Engineer: The target is UPF0102 protein CML12_02110 from Opitutae, with this sequence: MVAQWVEGFILIGLMLKFPGIDKIFSAFQSRQWMWWRPKSWNSMSRSEKGARGEALARAYCSKKLGYRCLVRNWRSGRGEIDLICLDGTALVFVEVRLRPVGARISGVHSIDAEKKAVLRRTARAYLQGLKRQPKTYRFDVVSIAFSGSNQYKISHYRNVALF

The starting binder is an antibody Fv: VH: EVQLVQSGAEVKKPGESLKISCKGSGYSLTNYYIGWVRQMPGKGLEWMGDIHPGDNDITYSEKFKVQVTISADKSISTAYLQWSSLKASDTAMYYCARALIDNLGIYLRAYDYWGQGTLVTVSS VL: DIVMTQTPLSLSVTPGQPASISCRSSQSLLHSHGTNFLHWYLQKPGQSPQLLIYKASDRASGVPDRFSGSGSGTDFTLKISRVEAEDVGVYYCSQDHKGKATFGQGTKVEIK

In silico complex, binder last:
Amino acid sequence: MVAQWVEGFILIGLMLKFPGIDKIFSAFQSRQWMWWRPKSWNSMSRSEKGARGEALARAYCSKKLGYRCLVRNWRSGRGEIDLICLDGTALVFVEVRLRPVGARISGVHSIDAEKKAVLRRTARAYLQGLKRQPKTYRFDVVSIAFSGSNQYKISHYRNVALF
Amino acid sequence: EVQLVQSGAEVKKPGESLKISCKGSGYSLTNYYIGWVRQMPGKGLEWMGDIHPGDNDITYSEKFKVQVTISADKSISTAYLQWSSLKASDTAMYYCARALIDNLGIYLRAYDYWGQGTLVTVSS
Amino acid sequence: DIVMTQTPLSLSVTPGQPASISCRSSQSLLHSHGTNFLHWYLQKPGQSPQLLIYKASDRASGVPDRFSGSGSGTDFTLKISRVEAEDVGVYYCSQDHKGKATFGQGTKVEIK
Repeated sequence: MVAQWVEGFILIGLMLKFPGIDKIFSAFQSRQWMWWRPKSWNSMSRSEKGARGEALARAYCSKKLGYRCLVRNWRSGRGEIDLICLDGTALVFVEVRLRPVGARISGVHSIDAEKKAVLRRTARAYLQGLKRQPKTYRFDVVSIAFSGSNQYKISHYRNVALF
Repeated sequence: EVQLVQSGAEVKKPGESLKISCKGSGYSLTNYYIGWVRQMPGKGLEWMGDIHPGDNDITYSEKFKVQVTISADKSISTAYLQWSSLKASDTAMYYCARALIDNLGIYLRAYDYWGQGTLVTVSS
Repeated sequence: DIVMTQTPLSLSVTPGQPASISCRSSQSLLHSHGTNFLHWYLQKPGQSPQLLIYKASDRASGVPDRFSGSGSGTDFTLKISRVEAEDVGVYYCSQDHKGKATFGQGTKVEIK
């Protein structure tokens, strides 16, 4: 639990838990560091929440999963792939799902059949544009449950059956 | 015309803070990674880290992640490199550079445009 | 960290003659659809670095065709078919296979 929330804690929350941090935190406050605080989820538009969710997912993929993120928001027709990454030799298509805490079902279970078909068709369009086909490719889902002013929890679902 | 214009040379004393800037023009700053590269006198190039200003995606070299802060203000198309307390060993040329996006949409760390450099001298 | 090793570290070339610089990585830079995350730069005296080659073999915009890159995986070569006076400087290879870049130590090219 705590380790999963460390990435979502703002600097202020994390800093308050360690001895001596209050001196450093006080120095930041005296420099009016407050203007650099991230926006609260509640003050964001739907579009801003989506953009932040995608940014969090990209950071999670690169920094926690060790993926090499290649392409962002790739579009073909009416479809969009949120993120295309490399995990070793595998090409990974990533769908980002953003939900408030209290959703009954994980993000992967909320993808209906029509959405799955659009994602599959869009990913195949990307593959067709490549000079060489990867030997291995898959879909992952990164689900972000947000709460409070700045909190979130990330769940990663590897190799979701969308192909 | 794509350009990256850096702030001017700095002469500082150990312990002082410093924030240098890299202003982009001729392209949308928010869509490209901006990297920072150190070159100590007579030495080679060292990658310090980069930022994607559009989503504030920051990556640091392990060597530099506790020594500097990378940031950006996309409203004025500017990336920053900042020290809270300079050391004499921070004396170097600092470059910013824009990372290429290839024809398949791949975000590379191949830097196709560079700033002119900011010379930082830290001495007593 | 992926270590990039260049050879030679210094090279003196008669104008009009070819030059070749080797770069070796501690890990493969090749990803699954044949792209190598390996790039080449030139830093002329007193100037900022400039990109020459990216993805091992693609010439950057405005770079003369006398510059070519080859190799795959861990071994890469930059070739200059006919060295000109303006080609003097330090050549660097770099990688970004894991989304963090590292540079080779540089190869200084001089005219005899």

How does it sit on the target?

Analyst: The structures and the effects on binding all come from computer prediction, with no laboratory measurement behind them. Numbering runs sequentially along each chain, and I call the binder's residues heavy or light.

Heavy Y33, H52, D55 and D57 gather around target R72, offering hydrogen bonds and salt bridges. Heavy CDR-H3 lies along the same target strand, with heavy I106 and Y107 meeting target L70. Light D96 pairs with target R68, while light H31, S32 and H33 rest against target L86, T89 and L130, respectively.

Engineer: What does heavy Y107->L do?

Analyst: Predicted binding is weaker. The tyrosine lies against target R72, and the residue makes backbone hydrogen bonds with target R68 and L70. With leucine there is no reliable pose to inspect, though an aliphatic side chain may be a poorer neighbor for arginine than an aromatic ring. The starting design remains the parent, the version each new variant is built from and compared with.

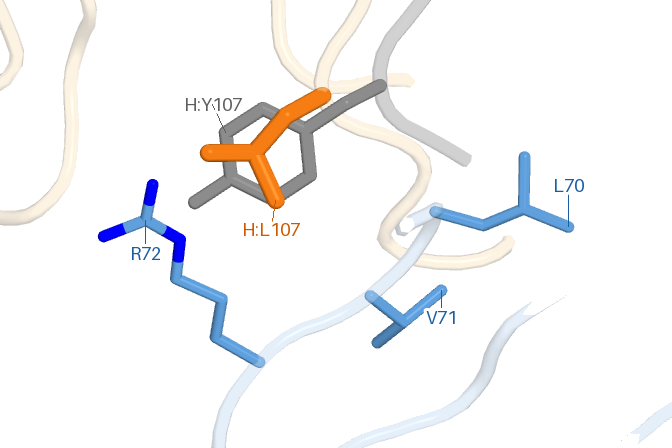
Heavy Y107->L beside target L70, V71 and R72, with the old side chain gray, the new one orange and target residues blue. Each close-up shows one of several predicted models, with close polar atoms joined by dashes; a bond that most other predictions lack is treated as absent in the text.

Engineer: And heavy G105->R, in the same loop?

Analyst: Predicted affinity falls sharply, so the glycine stays. It only grazes target L70 and V71, and the arginine variant cannot be placed with confidence. Added positive charge near the target's arginines could be a burden in this parent, but the contacts don't establish a cause.

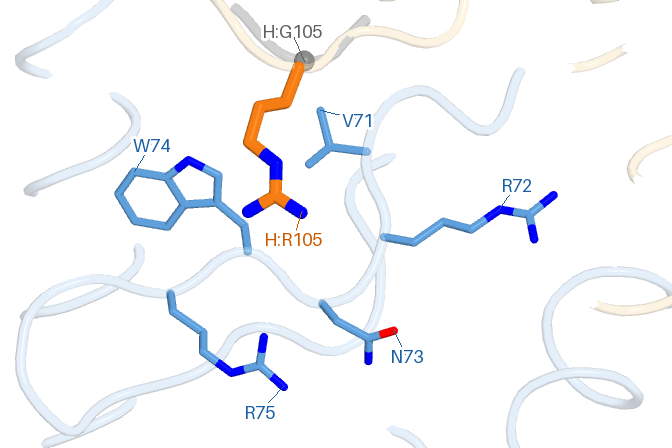
Heavy G105->R with the target stretch from V71 to R75.

Engineer: What about heavy D57->G, in CDR-H2?

Analyst: The calculation strongly disfavors it. The aspartate forms a salt bridge with target R72, and the glycine variant has no dependable pose. Glycine removes a negative charge facing a basic surface and may also loosen the loop, and either could explain the loss. The parent keeps its aspartate.

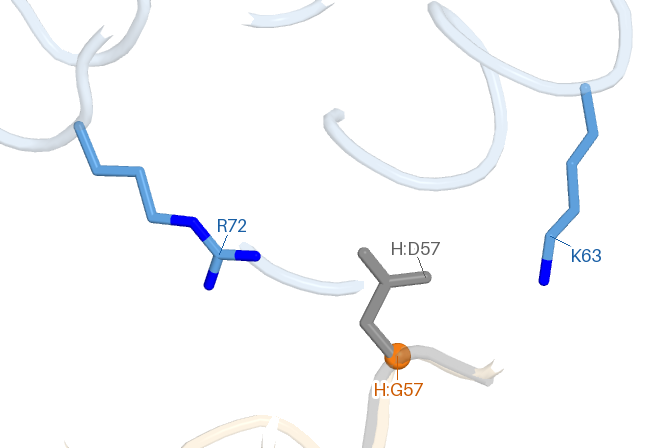
Heavy D57->G laid onto the parent's pose, with target K63 and R72.

Engineer: How does heavy I106->L fare?

Analyst: It comes out far behind in the prediction and is dropped. Isoleucine in CDR-H3 nestles against target L70, whereas leucine leaves the binding arrangement uncertain. Since the two are equal in size and both hydrophobic, I infer that the position of the branch matters here.

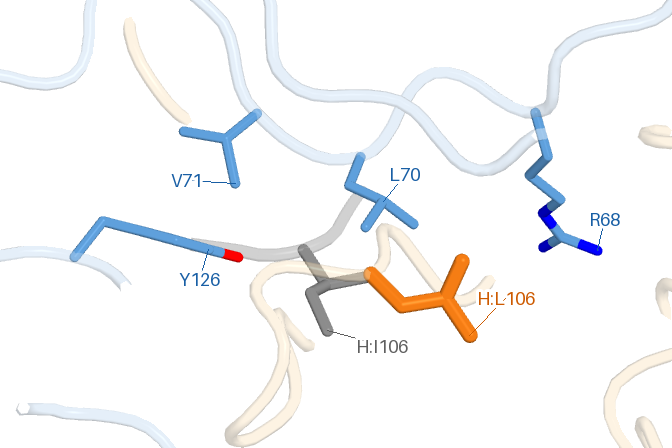
Heavy I106->L among target R68, L70, V71 and Y126.

Engineer: What happens with heavy Y107->E?

Analyst: Predicted affinity rises greatly, and this variant becomes the parent. Glutamate preserves the backbone-to-backbone hydrogen bond with target L70 and the packing against target R72, and adds a salt bridge to that arginine. The backbone hydrogen bond to target R68 disappears. Elsewhere, heavy D57 gives up its bridge to target R72, and light H33 gains contact with target L86. Given the leucine result, the likely benefit is a complementary charge, held beside the arginine by the paired backbones.

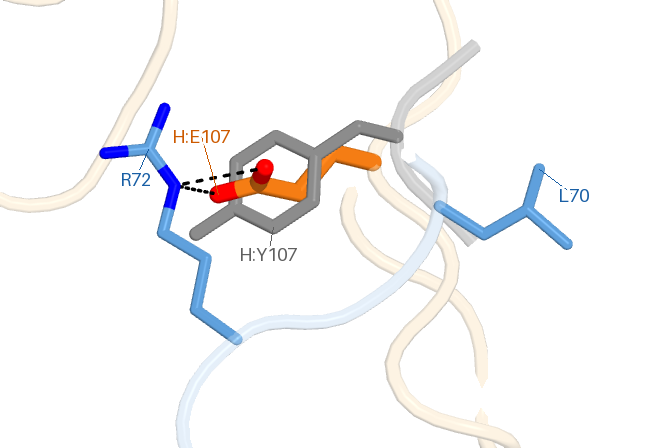
Heavy Y107->E with target L70 and R72.

Engineer: From there, what about heavy E107->Q + light K98->T?

Analyst: The pair is predicted to diminish binding, and neither mutation is kept. Glutamine retains the backbone pairing and the packing, but offers target R72 a hydrogen bond in place of the salt bridge, and heavy D57 resumes its own bridge there. Light position 98, in CDR-L3, only brushes target R68 as either residue. The lost negative charge is the likelier cause, although this variant doesn't separate the mutations.

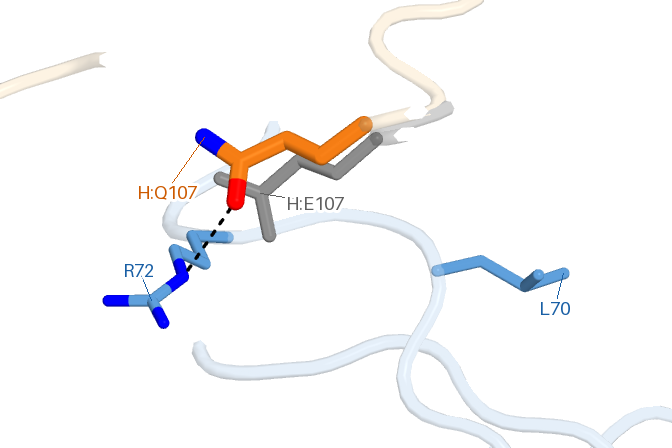
Heavy E107->Q next to target L70 and R72.

Engineer: And heavy G105->K?

Analyst: Predicted binding is about the same, so the parent stands. Lysine lies against target V71 and W74, where glycine made little contact, yet brings no clear gain. A long, positive side chain can evidently fit here. Arginine went into a different parent, so the contrast could reflect either the side chain or the presence of heavy E107.

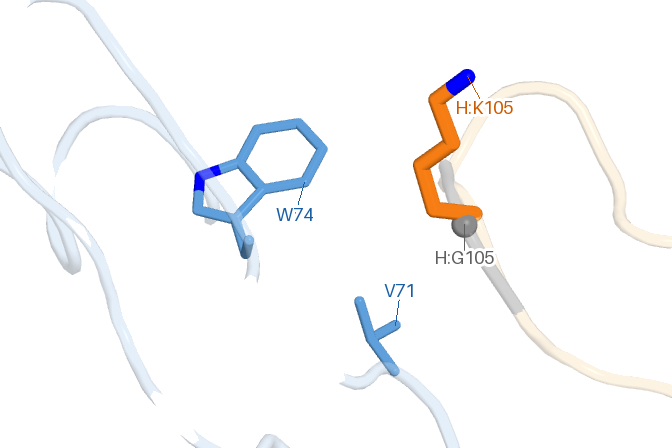
Heavy G105->K with target V71 and W74.

Engineer: What comes of heavy I106->L + light G99->Y?

Analyst: Predicted binding is much weaker, and the pair is set aside. Leucine only skims target L70 and V71, losing the isoleucine's close fit on target L70. The CDR-L3 tyrosine hardly reaches target S62 and R68, little more than glycine did. The binder also moves, bringing light F37 against target R68 and breaking the backbone hydrogen bond from heavy I58 to target K63. Leucine was already costly alone, which makes it the suspect, but the tyrosine's share is unknown.

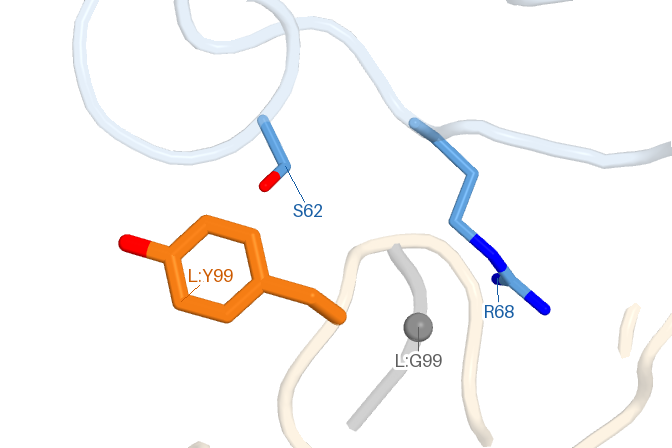
Light G99->Y near target S62 and R68.

Engineer: How about light H33->I, in CDR-L1?

Analyst: It is favored by the calculation and joins heavy E107 in the new parent. The histidine leaned on target L86, while isoleucine settles against target L91 and L130. A branched hydrocarbon plausibly suits these leucines better than a polar ring does. Heavy L104 also gains packing and a backbone hydrogen bond with target Y126, so some of the benefit may be indirect.

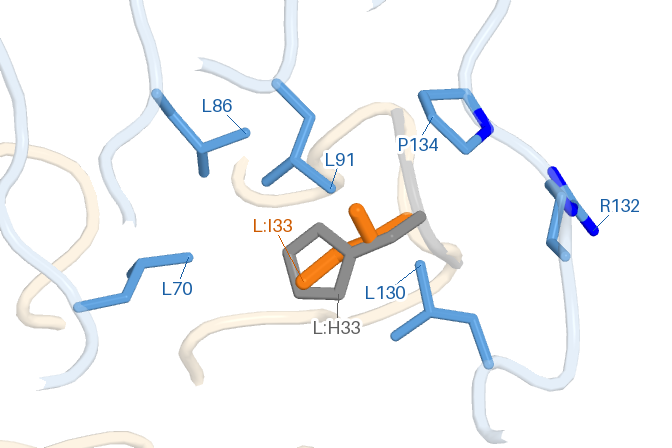
Light H33->I amid target residues including L86, L91, L130 and P134.

Engineer: What does light H97->L do?

Analyst: It comes out level in the prediction and isn't adopted. This CDR-L3 position makes a backbone hydrogen bond to target R68 with either residue, which may be why the side chain matters little. Heavy D57 regains its salt bridge to target R72, and light H31 hydrogen-bonds to the backbone of target G88, without a net benefit.

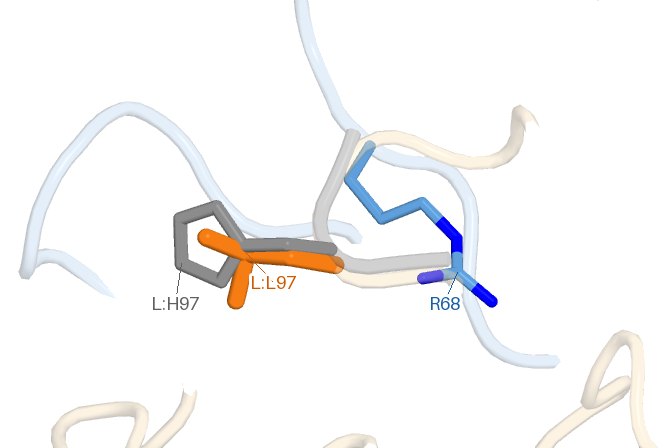
Light H97->L beside target R68.

Engineer: And light S32->G + light K98->T?

Analyst: Predicted affinity holds steady, and the parent is unchanged. The CDR-L1 serine sits against target T89 and hydrogen-bonds to its backbone, whereas glycine makes only glancing contacts nearby. Threonine, like lysine, stays at the fringe of target R68. Heavy E107 gains a backbone hydrogen bond to that arginine and light H31 moves against it. These may compensate, or the serine's contacts may be worth little.

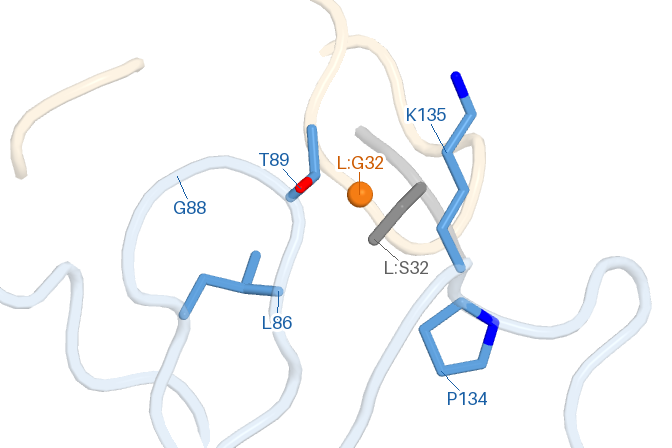
Light S32->G with target L86, G88, T89, P134 and K135.

Engineer: What about heavy I58->L?

Analyst: The calculation shows no real preference, so isoleucine stays. The backbone hydrogen bond from this CDR-H2 position to target K63 gives way to a marginal contact, suggesting that the bond contributes little in this parent.

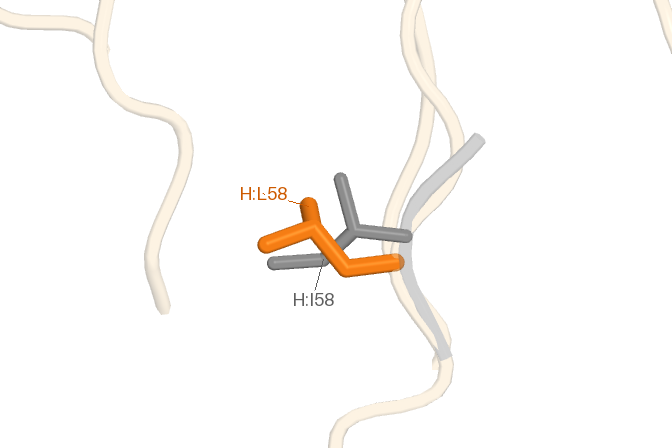
Heavy I58->L, with no target residue near enough to be drawn.

Engineer: How does light H31->V + light K98->T compare?

Analyst: It comes out ahead in the prediction, and both mutations enter the parent. Valine rests on target L86 as histidine did, and light position 98 still scarcely meets target R68. The pose changes, with heavy L104 gaining contact with target L130 and light F37 leaving target L70. A small hydrophobic residue may let CDR-L1 sit more comfortably on the leucines. Still, neither mutation appears alone, so the gain belongs to the pair.

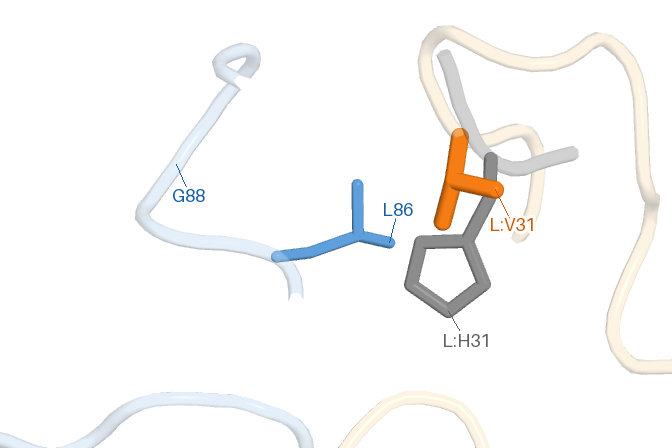
Light H31->V with target L86 and G88.

Engineer: And light H97->L on this parent?

Analyst: Predicted binding is again essentially unchanged, and the histidine remains. The binder shifts, but the backbone hydrogen bond to target R68 persists, consistent with a contact that depends little on the side chain.

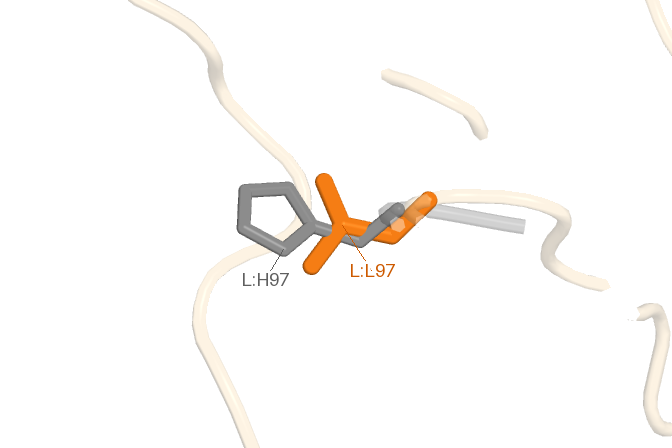
Light H97->L, with no target residue within drawing distance.

Engineer: Which design is best overall?

Analyst: The one carrying heavy Y107->E + light H31->V + light H33->I + light K98->T. Its predicted binding is far stronger than the starting design's, and its interface is modelled with confidence.

Its sequence is: VH: EVQLVQSGAEVKKPGESLKISCKGSGYSLTNYYIGWVRQMPGKGLEWMGDIHPGDNDITYSEKFKVQVTISADKSISTAYLQWSSLKASDTAMYYCARALIDNLGIELRAYDYWGQGTLVTVSS VL: DIVMTQTPLSLSVTPGQPASISCRSSQSLLVSIGTNFLHWYLQKPGQSPQLLIYKASDRASGVPDRFSGSGSGTDFTLKISRVEAEDVGVYYCSQDHTGKATFGQGTKVEIK

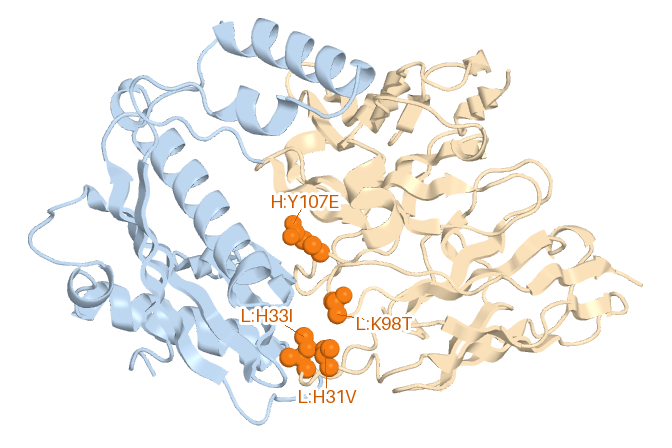
The whole final complex, with the target pale blue, the binder pale orange and side chains that differ from the start as orange spheres.

Engineer: So what does this target want from a binder?

Analyst: The predictions favor acidic side chains facing its basic residues. Heavy E107 is the clearest case, bridging to target R72 while pairing backbones with target L70. In the final design, heavy D55 also bridges to target R72, heavy D57 to target R58 and K63, and light D96 to target R68.

They also favor well-fitted hydrophobic residues on the target's leucines: isoleucine at heavy 106 against target L70, isoleucine at light 33 against target L91 and L130, and, less certainly, valine at light 31 against target L86. Heavy L104 extends that patch to target Y126.

Light 97 and heavy 58 tolerate leucine without a predicted gain. At heavy 105, lysine adds nothing and arginine is disfavored in the starting design. Above all, the predictions argue against removing the acid at heavy 57 or 107, and against swapping heavy I106 even for its close relative leucine.